Notes on a nanobody against a RelE/ParE family toxin

The most distinctive feature of this site is an arginine on a helix of the target, a long, positively charged side chain beside greasy neighbours. The target is a type II toxin-antitoxin system RelE/ParE family toxin from Candidatus Uhrbacteria; toxins of this family are normally held in check by a partner antitoxin. The binder is a nanobody. Every structure and every binding outcome here comes from a prediction model, and none has been measured in an assay.

Target sequence: MFQVFISDDAGEFVRSLPKDAREKMKDIFRALQFYPQTKHLRMKKLTGQEVFRIRVGRYRILCEIDGKMCRIDINAINDRKDVYR
Starting nanobody, the first incumbent: QVQLVESGGGLVQAGGSLRLSCAASGRTSSIFGMGWFRQAQGKEREFVATIYVDFGALYYTNSVKGRFTISRDDATNTVYLQMNSLKPEDTAIYYCAAAGPGGGGSSRDPELYDYWGQGTQVTVSS

Computed backbone of the complex, before any changes:
């Protein structure tokens, strides 16, 4: 099983999410522990690196995966639909 | 209301290991993150590690990476800190802390945490 690590900034982001969004994000984090058996995730490997982008509704997760260490690092989580005036 | 009780501290030689436990009781369904802080004599309380309990996601301060492991027993609401390759500079009172969801702020910030244990002394002799 893979261990999932999270950056401080990404952790702060997840902590601030509404409950429904946190539940969806929880399901993603739990699924990543079973990498590479993650076919149900909207997951794309970025060119030339062990860096991945995962789509979760309006959110995007950027992570690095180290298969030798069985480790996933959640580097950033972004919201593409910020509502500011 | 959440109560946190630490155990497992003690005296150990440099290079040795200890395992700390933090048992949570009360309204534990309100806990989003649990972690460890430490305070050496004459210093400010500093962040060690946290686990985002339902997510299983981990975050460590740099000085303990590769030596300390935080984990959780889902059945008992108990968080552990396995401390290996201990150094004299790890000597401190270790505090368990817990925080609910919402708000904002860094896991490194003690003010994020609403609940604290009594602390357990870890002493590492050279």
């Amino acid at each position: 099983m893979f261990q999932v690590f999270i950056s401080d900034d990404a952790g702060e982001f997840v902590r601030s999410l509404p409950k429904d969004a946190r539940e969806k994000m929880k399901d993603i984090f739990r699924a990543l522990q079973f990498y590479p058996q993650t076919k149900h995730l909207r997951m794309k490997k970025l060119t030339g690196q062990e860096v991945f982008r995962i789509r979760v509704g309006r959110y995007r997760i950027l992570c690095e995966i180290d298969g030798k260490m069985c480790r996933i690092d959640i580097n950033a989580i972004n919201d593409r639909k910020d509502v500011y005036r | 209301q959440v109560q946190l009780v630490e155990s497992g501290g003690g005296l150990v030689q440099a290079g040795g290991s200890l395992r700390l436990s933090c048992a949570a009781s009360g309204r534990t369904s309100s806990i989003f993150g649990m972690g460890w802080f430490r305070q050496a004599q004459g210093k400010e309380r500093e962040f060690v590690a946290t686990i985002y309990v339902d997510f299983g996601a981990l975050y460590y301060t740099n000085s303990v990476k590769g030596r300390f492991t935080i984990s959780r027993d889902d059945a008992t609401n108990t968080v552990y800190l396995q401390m290996n390759s201990l150094k004299p500079e790890d000597t401190a009172i270790y505090y368990c802390a817990a925080a609910g969801p919402g708000g904002g702020g860094s896991s490194r910030d003690p003010e994020l945490y609403d609940y604290w244990g009594q602390g357990t002394q870890v002493t590492v002799s050279s």

Residues are numbered sequentially along each chain, not by an antibody scheme. The arginine is the target's Arg15. In the starting model, the binder's Phe32 (CDR1) lies against the target's Val14, Arg15 and Arg22, and its Phe55 (CDR2) fills a patch formed by Val14, Arg22, Met25, Lys26 and Phe29. The binder's Leu58 pairs backbone to backbone with the target's Val4 and Ile6, extending a strand. CDR3 is rich in glycine: the backbones of Gly100 and Gly102 hydrogen-bond to Arg15, that of Gly105 to Glu12, and that of Ser107 to Asp8. Ser106 adds a side-chain hydrogen bond to Asp8.

The first candidate carries Ser106Arg, in CDR3. Predicted binding verdict, Ser106Arg in the binder: much worsened. The serine's hydrogen bond to the target's Asp8 goes; the arginine lies against Asp8 and forms a salt bridge with Asp9 instead. Probably the new charge pairing does not repay the loss of a small, well-fitted polar contact. The incumbent stays.

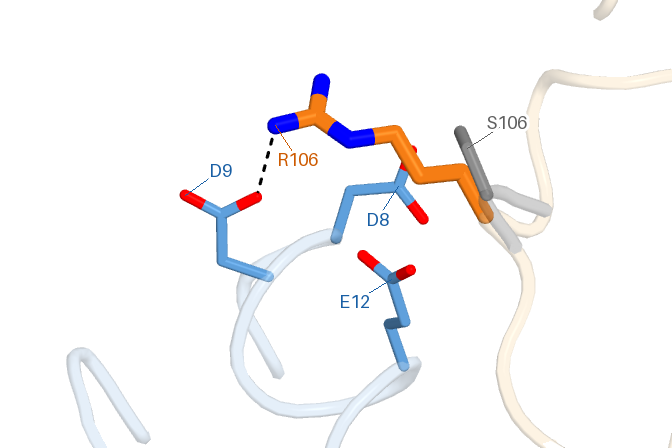
Close-up of Ser106Arg, with the old side chain in gray, the new one in orange and the target's Asp8, Asp9 and Glu12 in blue. These views use one predicted model apiece and draw its polar contacts as dashes; the discussion ignores those that don't recur across predictions.

The next candidate carries Gly104Asp, also in CDR3. Introduced into the binder, Gly104Asp gives a predicted affinity that is severely compromised. The glycine made only slight contact with the target's Glu12 and Arg15, and the model finds no reliable placement for the aspartate. A negative charge near Glu12 may be unwelcome, despite Arg15 close by. The incumbent stays.

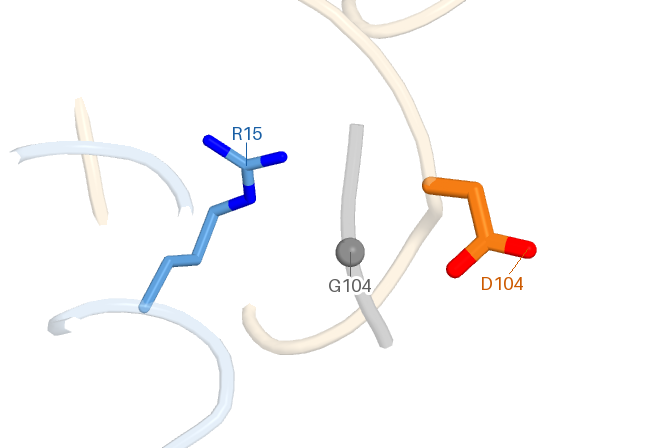
Close-up of Gly104Asp, with the target's Arg15 drawn.

Ser106His returns to the serine that hydrogen-bonds to Asp8. The Ser106His variant of the binder is predicted to engage the target far less strongly than the incumbent does. The complex is not modelled with confidence, so the histidine's own contacts cannot be read. Its larger ring may simply fit poorly where serine sat. The incumbent stays.

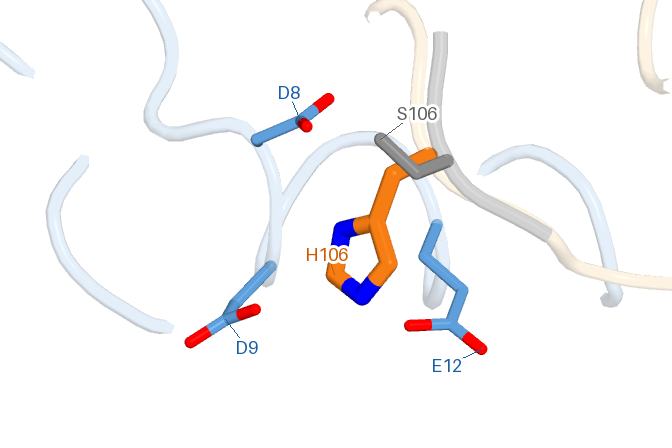
Close-up of Ser106His, with the target's Asp8, Asp9 and Glu12 drawn.

Asp109Ser changes a residue further along CDR3. Predicted binding verdict, Asp109Ser in the binder: worsened. Neither the aspartate nor the serine has a lasting contact with the target, so the contacts do not explain the result. The edit does remove a negative charge, but how that matters is unclear. The incumbent stays.

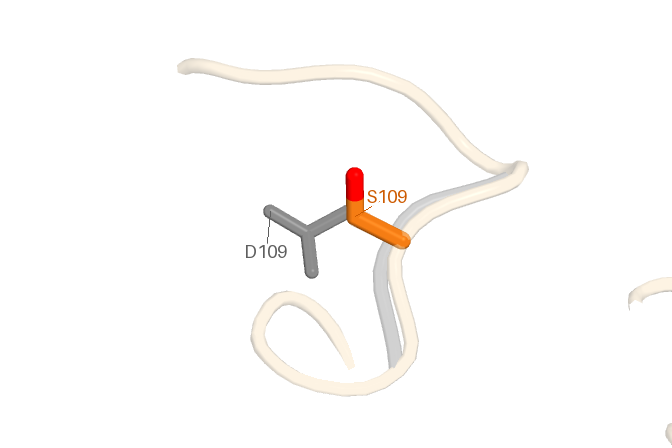
Close-up of Asp109Ser, with no target residue near enough to be drawn.

Gly100Thr sits near the start of CDR3, where the glycine's backbone hydrogen-bonds to the target's Arg15. Introduced into the binder, Gly100Thr gives a predicted affinity that is about conserved. The threonine only grazes Arg15 and the backbone hydrogen bond is no longer seen, which suggests that this one bond is not decisive. The incumbent stays.

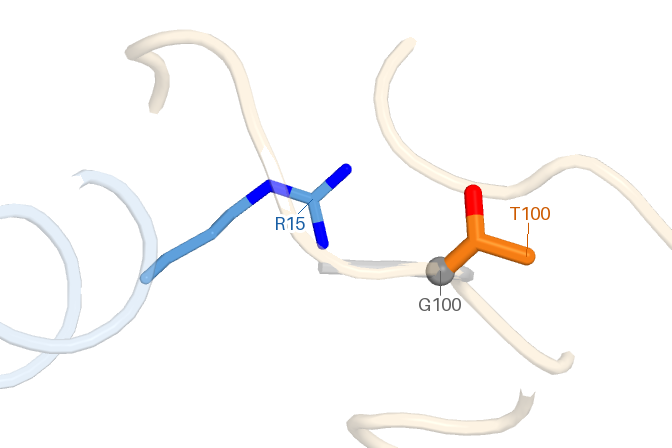
Close-up of Gly100Thr, with the target's Arg15 drawn.

Val53Met is in CDR2, between two residues that do touch the target, Tyr52 and Asp54. The Val53Met variant is predicted to engage the target far less strongly than the incumbent does. Position 53 itself has no lasting target contact with either side chain, so the listed contacts leave the large loss unexplained. The longer methionine may disturb the loop around it. The incumbent stays.

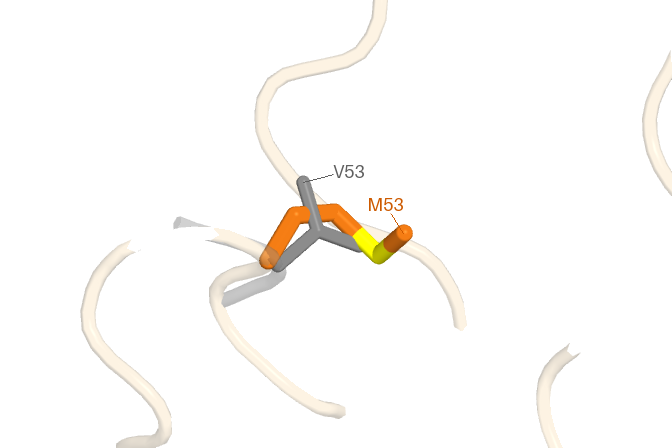
Close-up of Val53Met, with no target residue near enough to be drawn.

Phe32Leu replaces the CDR1 aromatic that lies against the target's Val14, Arg15 and Arg22. Predicted binding verdict, Phe32Leu in the binder: much worsened. The model does not settle on a trustworthy pose. Leucine is still greasy, but it is smaller and has no aromatic face to set against the arginines, which may be why it falls short. The incumbent stays.

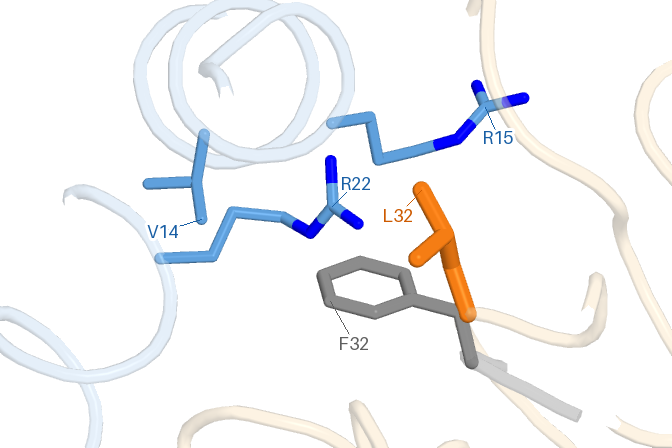
Close-up of Phe32Leu, with the target's Val14, Arg15 and Arg22 drawn.

Gly105Thr falls in CDR3, where the glycine's backbone hydrogen-bonds to the target's Glu12. Introduced into the binder, Gly105Thr gives a predicted affinity that is severely compromised. The bound arrangement becomes uncertain, so the fate of that hydrogen bond is unknown. Threonine's added bulk is a plausible cause in a spot that held no side chain. The incumbent stays.

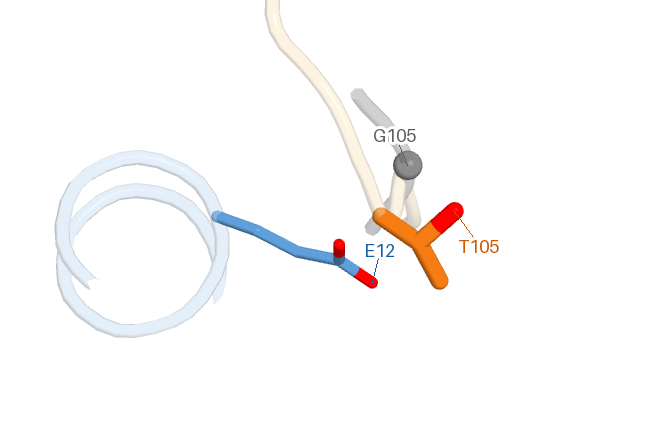
Close-up of Gly105Thr, laid onto the earlier design's pose, with the target's Glu12 drawn.

Ser106Leu puts a greasy side chain where serine hydrogen-bonds to Asp8. The Ser106Leu variant is predicted to engage the target far less strongly than the incumbent does. No dependable pose emerges. Leucine cannot hydrogen-bond through its side chain, so it has nothing to offer the charged Asp8 in place of the serine's bond. The incumbent stays.

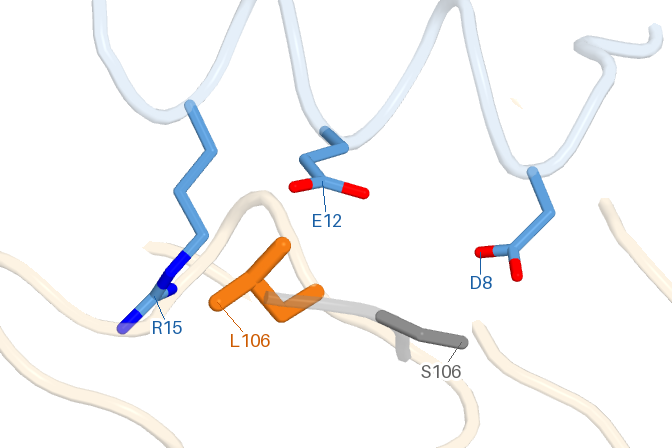
Close-up of Ser106Leu, laid onto the earlier design's pose, with the target's Asp8, Glu12 and Arg15 drawn.

Gly100Leu tries a larger, greasy residue at the start of CDR3. Predicted binding verdict, Gly100Leu in the binder: about steady. The backbone hydrogen bond from position 100 to the target's Arg15 remains. Elsewhere, Ser107 gains a side-chain hydrogen bond to Asp8, while Leu112 exchanges its side-chain contact with Arg15 for a backbone hydrogen bond. These shifts seem to balance out. The incumbent stays.

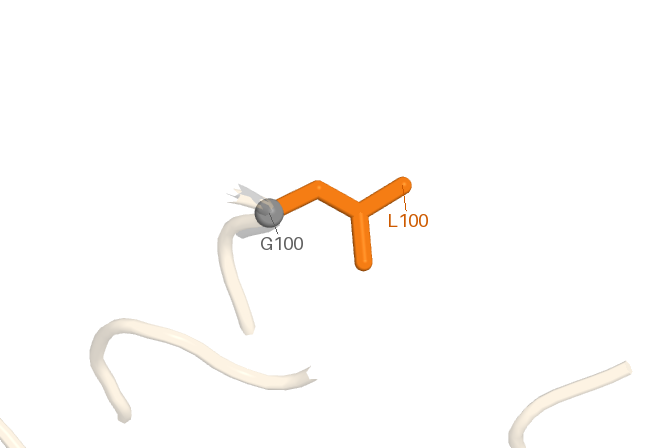
Close-up of Gly100Leu, with no target residue near enough to be drawn.

Ser106Pro puts a ring that restricts the backbone at the Asp8-contacting position. Introduced into the binder, Ser106Pro gives a predicted affinity that is severely compromised. Again the model is unsure how the two chains sit together. Proline has no polar side-chain group, so the serine's hydrogen bond to Asp8 cannot be kept. The incumbent stays.

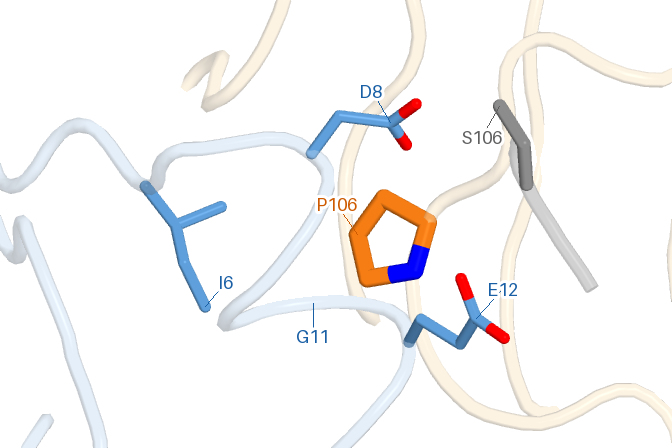
Close-up of Ser106Pro, laid onto the earlier design's pose, with the target's Ile6, Asp8, Gly11 and Glu12 drawn.

Gly100Pro makes the same kind of swap at position 100. The Gly100Pro variant is predicted to engage the target more strongly than the incumbent does. The backbone hydrogen bond to Arg15 is there before and after, so contacts alone do not account for the gain. Proline is stiffer than glycine and may help hold the loop in its bound shape. This candidate becomes the incumbent, and Pro100 is carried forward.

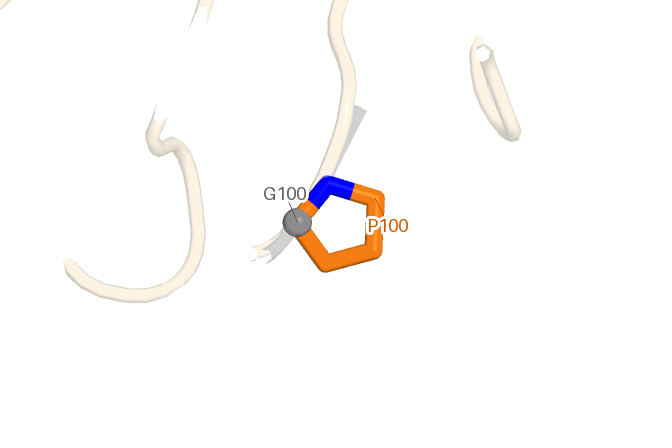
Close-up of Gly100Pro, with no target residue near enough to be drawn.

Gly103Ser lies mid-CDR3, where the glycine makes only slight contact with the target's Arg15 and Ser16. Predicted binding verdict, Gly103Ser in the binder: about steady. The serine's backbone now hydrogen-bonds to Arg15, yet this brings no clear predicted benefit, perhaps because Arg15 is already well supplied with partners. The incumbent, with Pro100, stays.

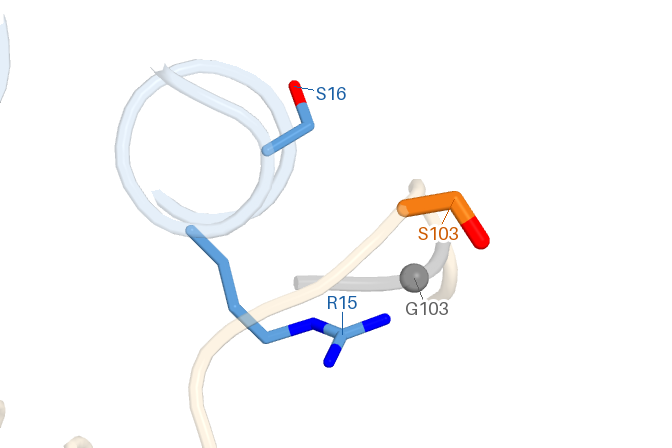
Close-up of Gly103Ser, with the target's Arg15 and Ser16 drawn.

Phe32Leu is now tried beside Pro100. Introduced into this binder, Phe32Leu gives a predicted affinity that is severely compromised. This time the contacts can be read: the leucine keeps Arg15 but loses Val14 and Arg22. Tyr52 and Gly105 gain contacts with Arg15, while Phe55 loses Met25, Ala57 loses Phe29 and Pro100 loses its hydrogen bond to Arg15. The smaller side chain apparently covers too little of the site. The incumbent stays.

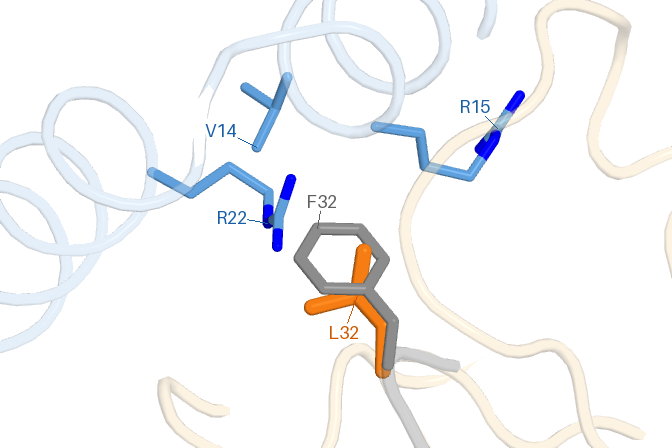
Close-up of Phe32Leu beside Pro100, with the target's Val14, Arg15 and Arg22 drawn.

Ser107Ala trims a CDR3 side chain whose backbone hydrogen-bonds to the target's Asp8. The Ser107Ala variant is predicted to engage the target more strongly than the incumbent does. The backbone bond to Asp8 survives, as it does not depend on the side chain. Around Arg15, Tyr52 and Gly105 gain hydrogen bonds and Pro100 loses one. The serine's hydroxyl seems dispensable here. Ala107 is carried forward with Pro100 in the new incumbent.

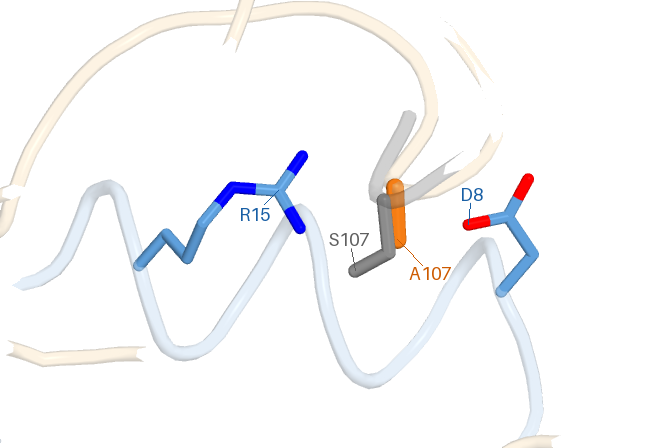
Close-up of Ser107Ala, with the target's Asp8 and Arg15 drawn.

Gly103Pro stiffens the middle of CDR3, where the glycine lightly touches Arg15. Predicted binding verdict, Gly103Pro in the binder: about steady. The backbones of residues 100, 102, 103 and 104 all gain hydrogen bonds to Arg15, while Tyr52 and Gly105 lose theirs. The arginine appears to trade one set of partners for another. The incumbent stays.

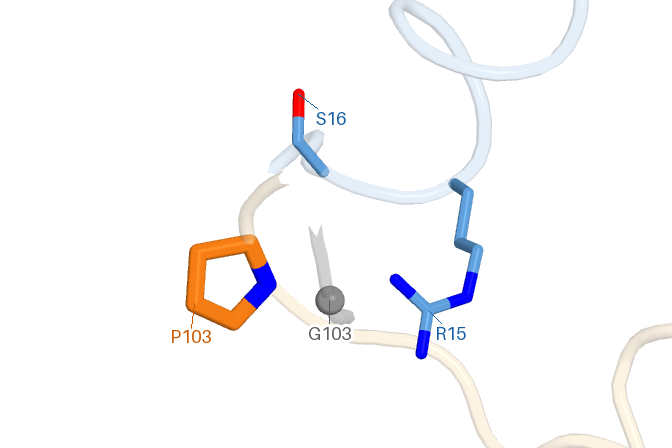
Close-up of Gly103Pro, with the target's Arg15 and Ser16 drawn.

Arg108Glu reverses a charge in CDR3, near the target's Asp8. Introduced into the binder, Arg108Glu gives a predicted affinity that is about conserved. The arginine touched Asp8 only lightly, and the glutamate, sharing Asp8's negative charge, has no lasting contact. Tyr59 meanwhile gains Ile6 and Ser7, which may offset the loss. The incumbent stays.

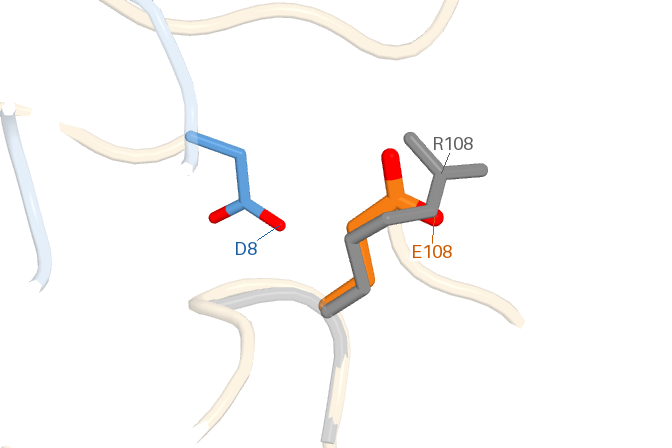
Close-up of Arg108Glu, with the target's Asp8 drawn.

Gly33Asn gives a side chain to a CDR1 glycine that has no lasting target contact. The Gly33Asn variant is predicted to engage the target more strongly than the incumbent does. The asparagine's side chain hydrogen-bonds to Arg15, a natural match between a polar group and a charged one. Tyr59 also gains Ile6, Arg108 rests against Asp8 and Pro100 regains its bond to Arg15, while Tyr52 and Gly105 lose theirs. Asn33 joins Pro100 and Ala107 in the new incumbent.

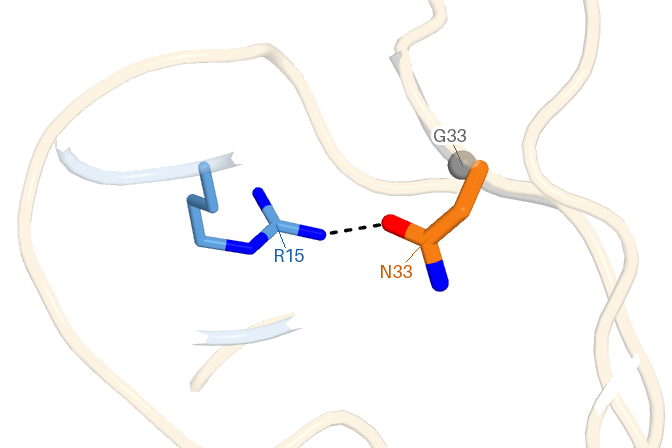
Close-up of Gly33Asn, with the target's Arg15 drawn.

Ser106His is now tried on this incumbent. Predicted binding verdict, Ser106His in the binder: worsened. Here the contacts are legible: the histidine lies against Asp8 and Glu12 and hydrogen-bonds to Asp9, but the serine's hydrogen bond to Asp8 is gone. Touching more acidic residues does not appear to make up for it. The incumbent stays.

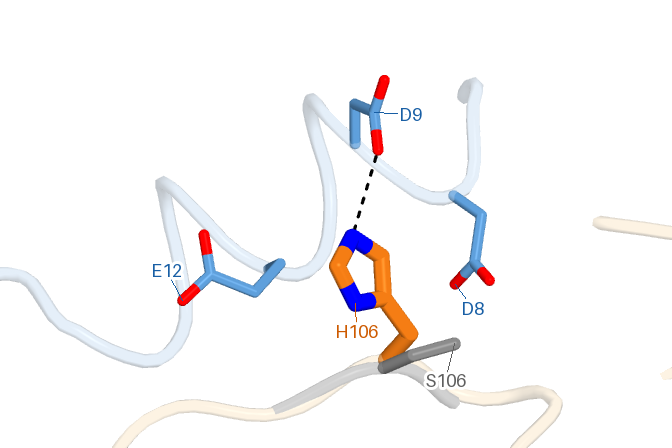
Close-up of Ser106His beside Asn33, Pro100 and Ala107, with the target's Asp8, Asp9 and Glu12 drawn.

The best design overall is therefore the incumbent with Gly33Asn/Gly100Pro/Ser107Ala, predicted to bind far better than the start, in a confidently modelled pose.

Final nanobody: QVQLVESGGGLVQAGGSLRLSCAASGRTSSIFNMGWFRQAQGKEREFVATIYVDFGALYYTNSVKGRFTISRDDATNTVYLQMNSLKPEDTAIYYCAAAPPGGGGSARDPELYDYWGQGTQVTVSS

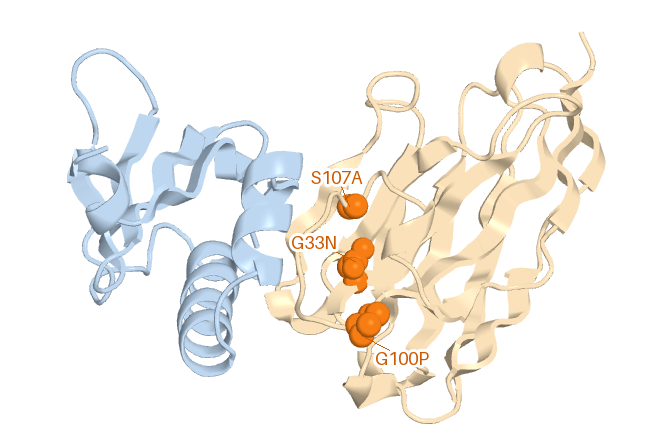
The whole final complex, with the target in pale blue, the binder in pale orange and the side chains that differ from the start as orange spheres.

What this target wants, as far as the predictions go, is a binder that serves both its greasy patch and its charged residues. At position 32 they favor a large aromatic against Val14, Arg15 and Arg22; leucine falls far short in both backgrounds tried. At 33 they favor asparagine, whose side chain reaches Arg15. Phe55, along with Leu58 and its strand pairing, anchors the rest of the modelled interface, though neither was varied.

In CDR3, position 106 favors a small polar side chain that hydrogen-bonds to Asp8. Arginine, histidine, leucine and proline all do worse, so neither extra charge nor extra grease is a substitute. Position 107 needs only its backbone bond to Asp8, and alanine suits it. Position 100 accepts threonine or leucine and gains from proline, but proline at 103 changes little, so stiffness is not a general remedy. Glycine is best kept at 104 and 105, where aspartate and threonine respectively are predicted to cost a great deal. Position 108 tolerates a reversed charge.

Two cautions remain. Val53 and Asp109 are best left alone even though they lack lasting target contacts and the reason is unclear. And counting hydrogen bonds to Arg15 is a poor guide, since its partners change often without a matching change in predicted binding.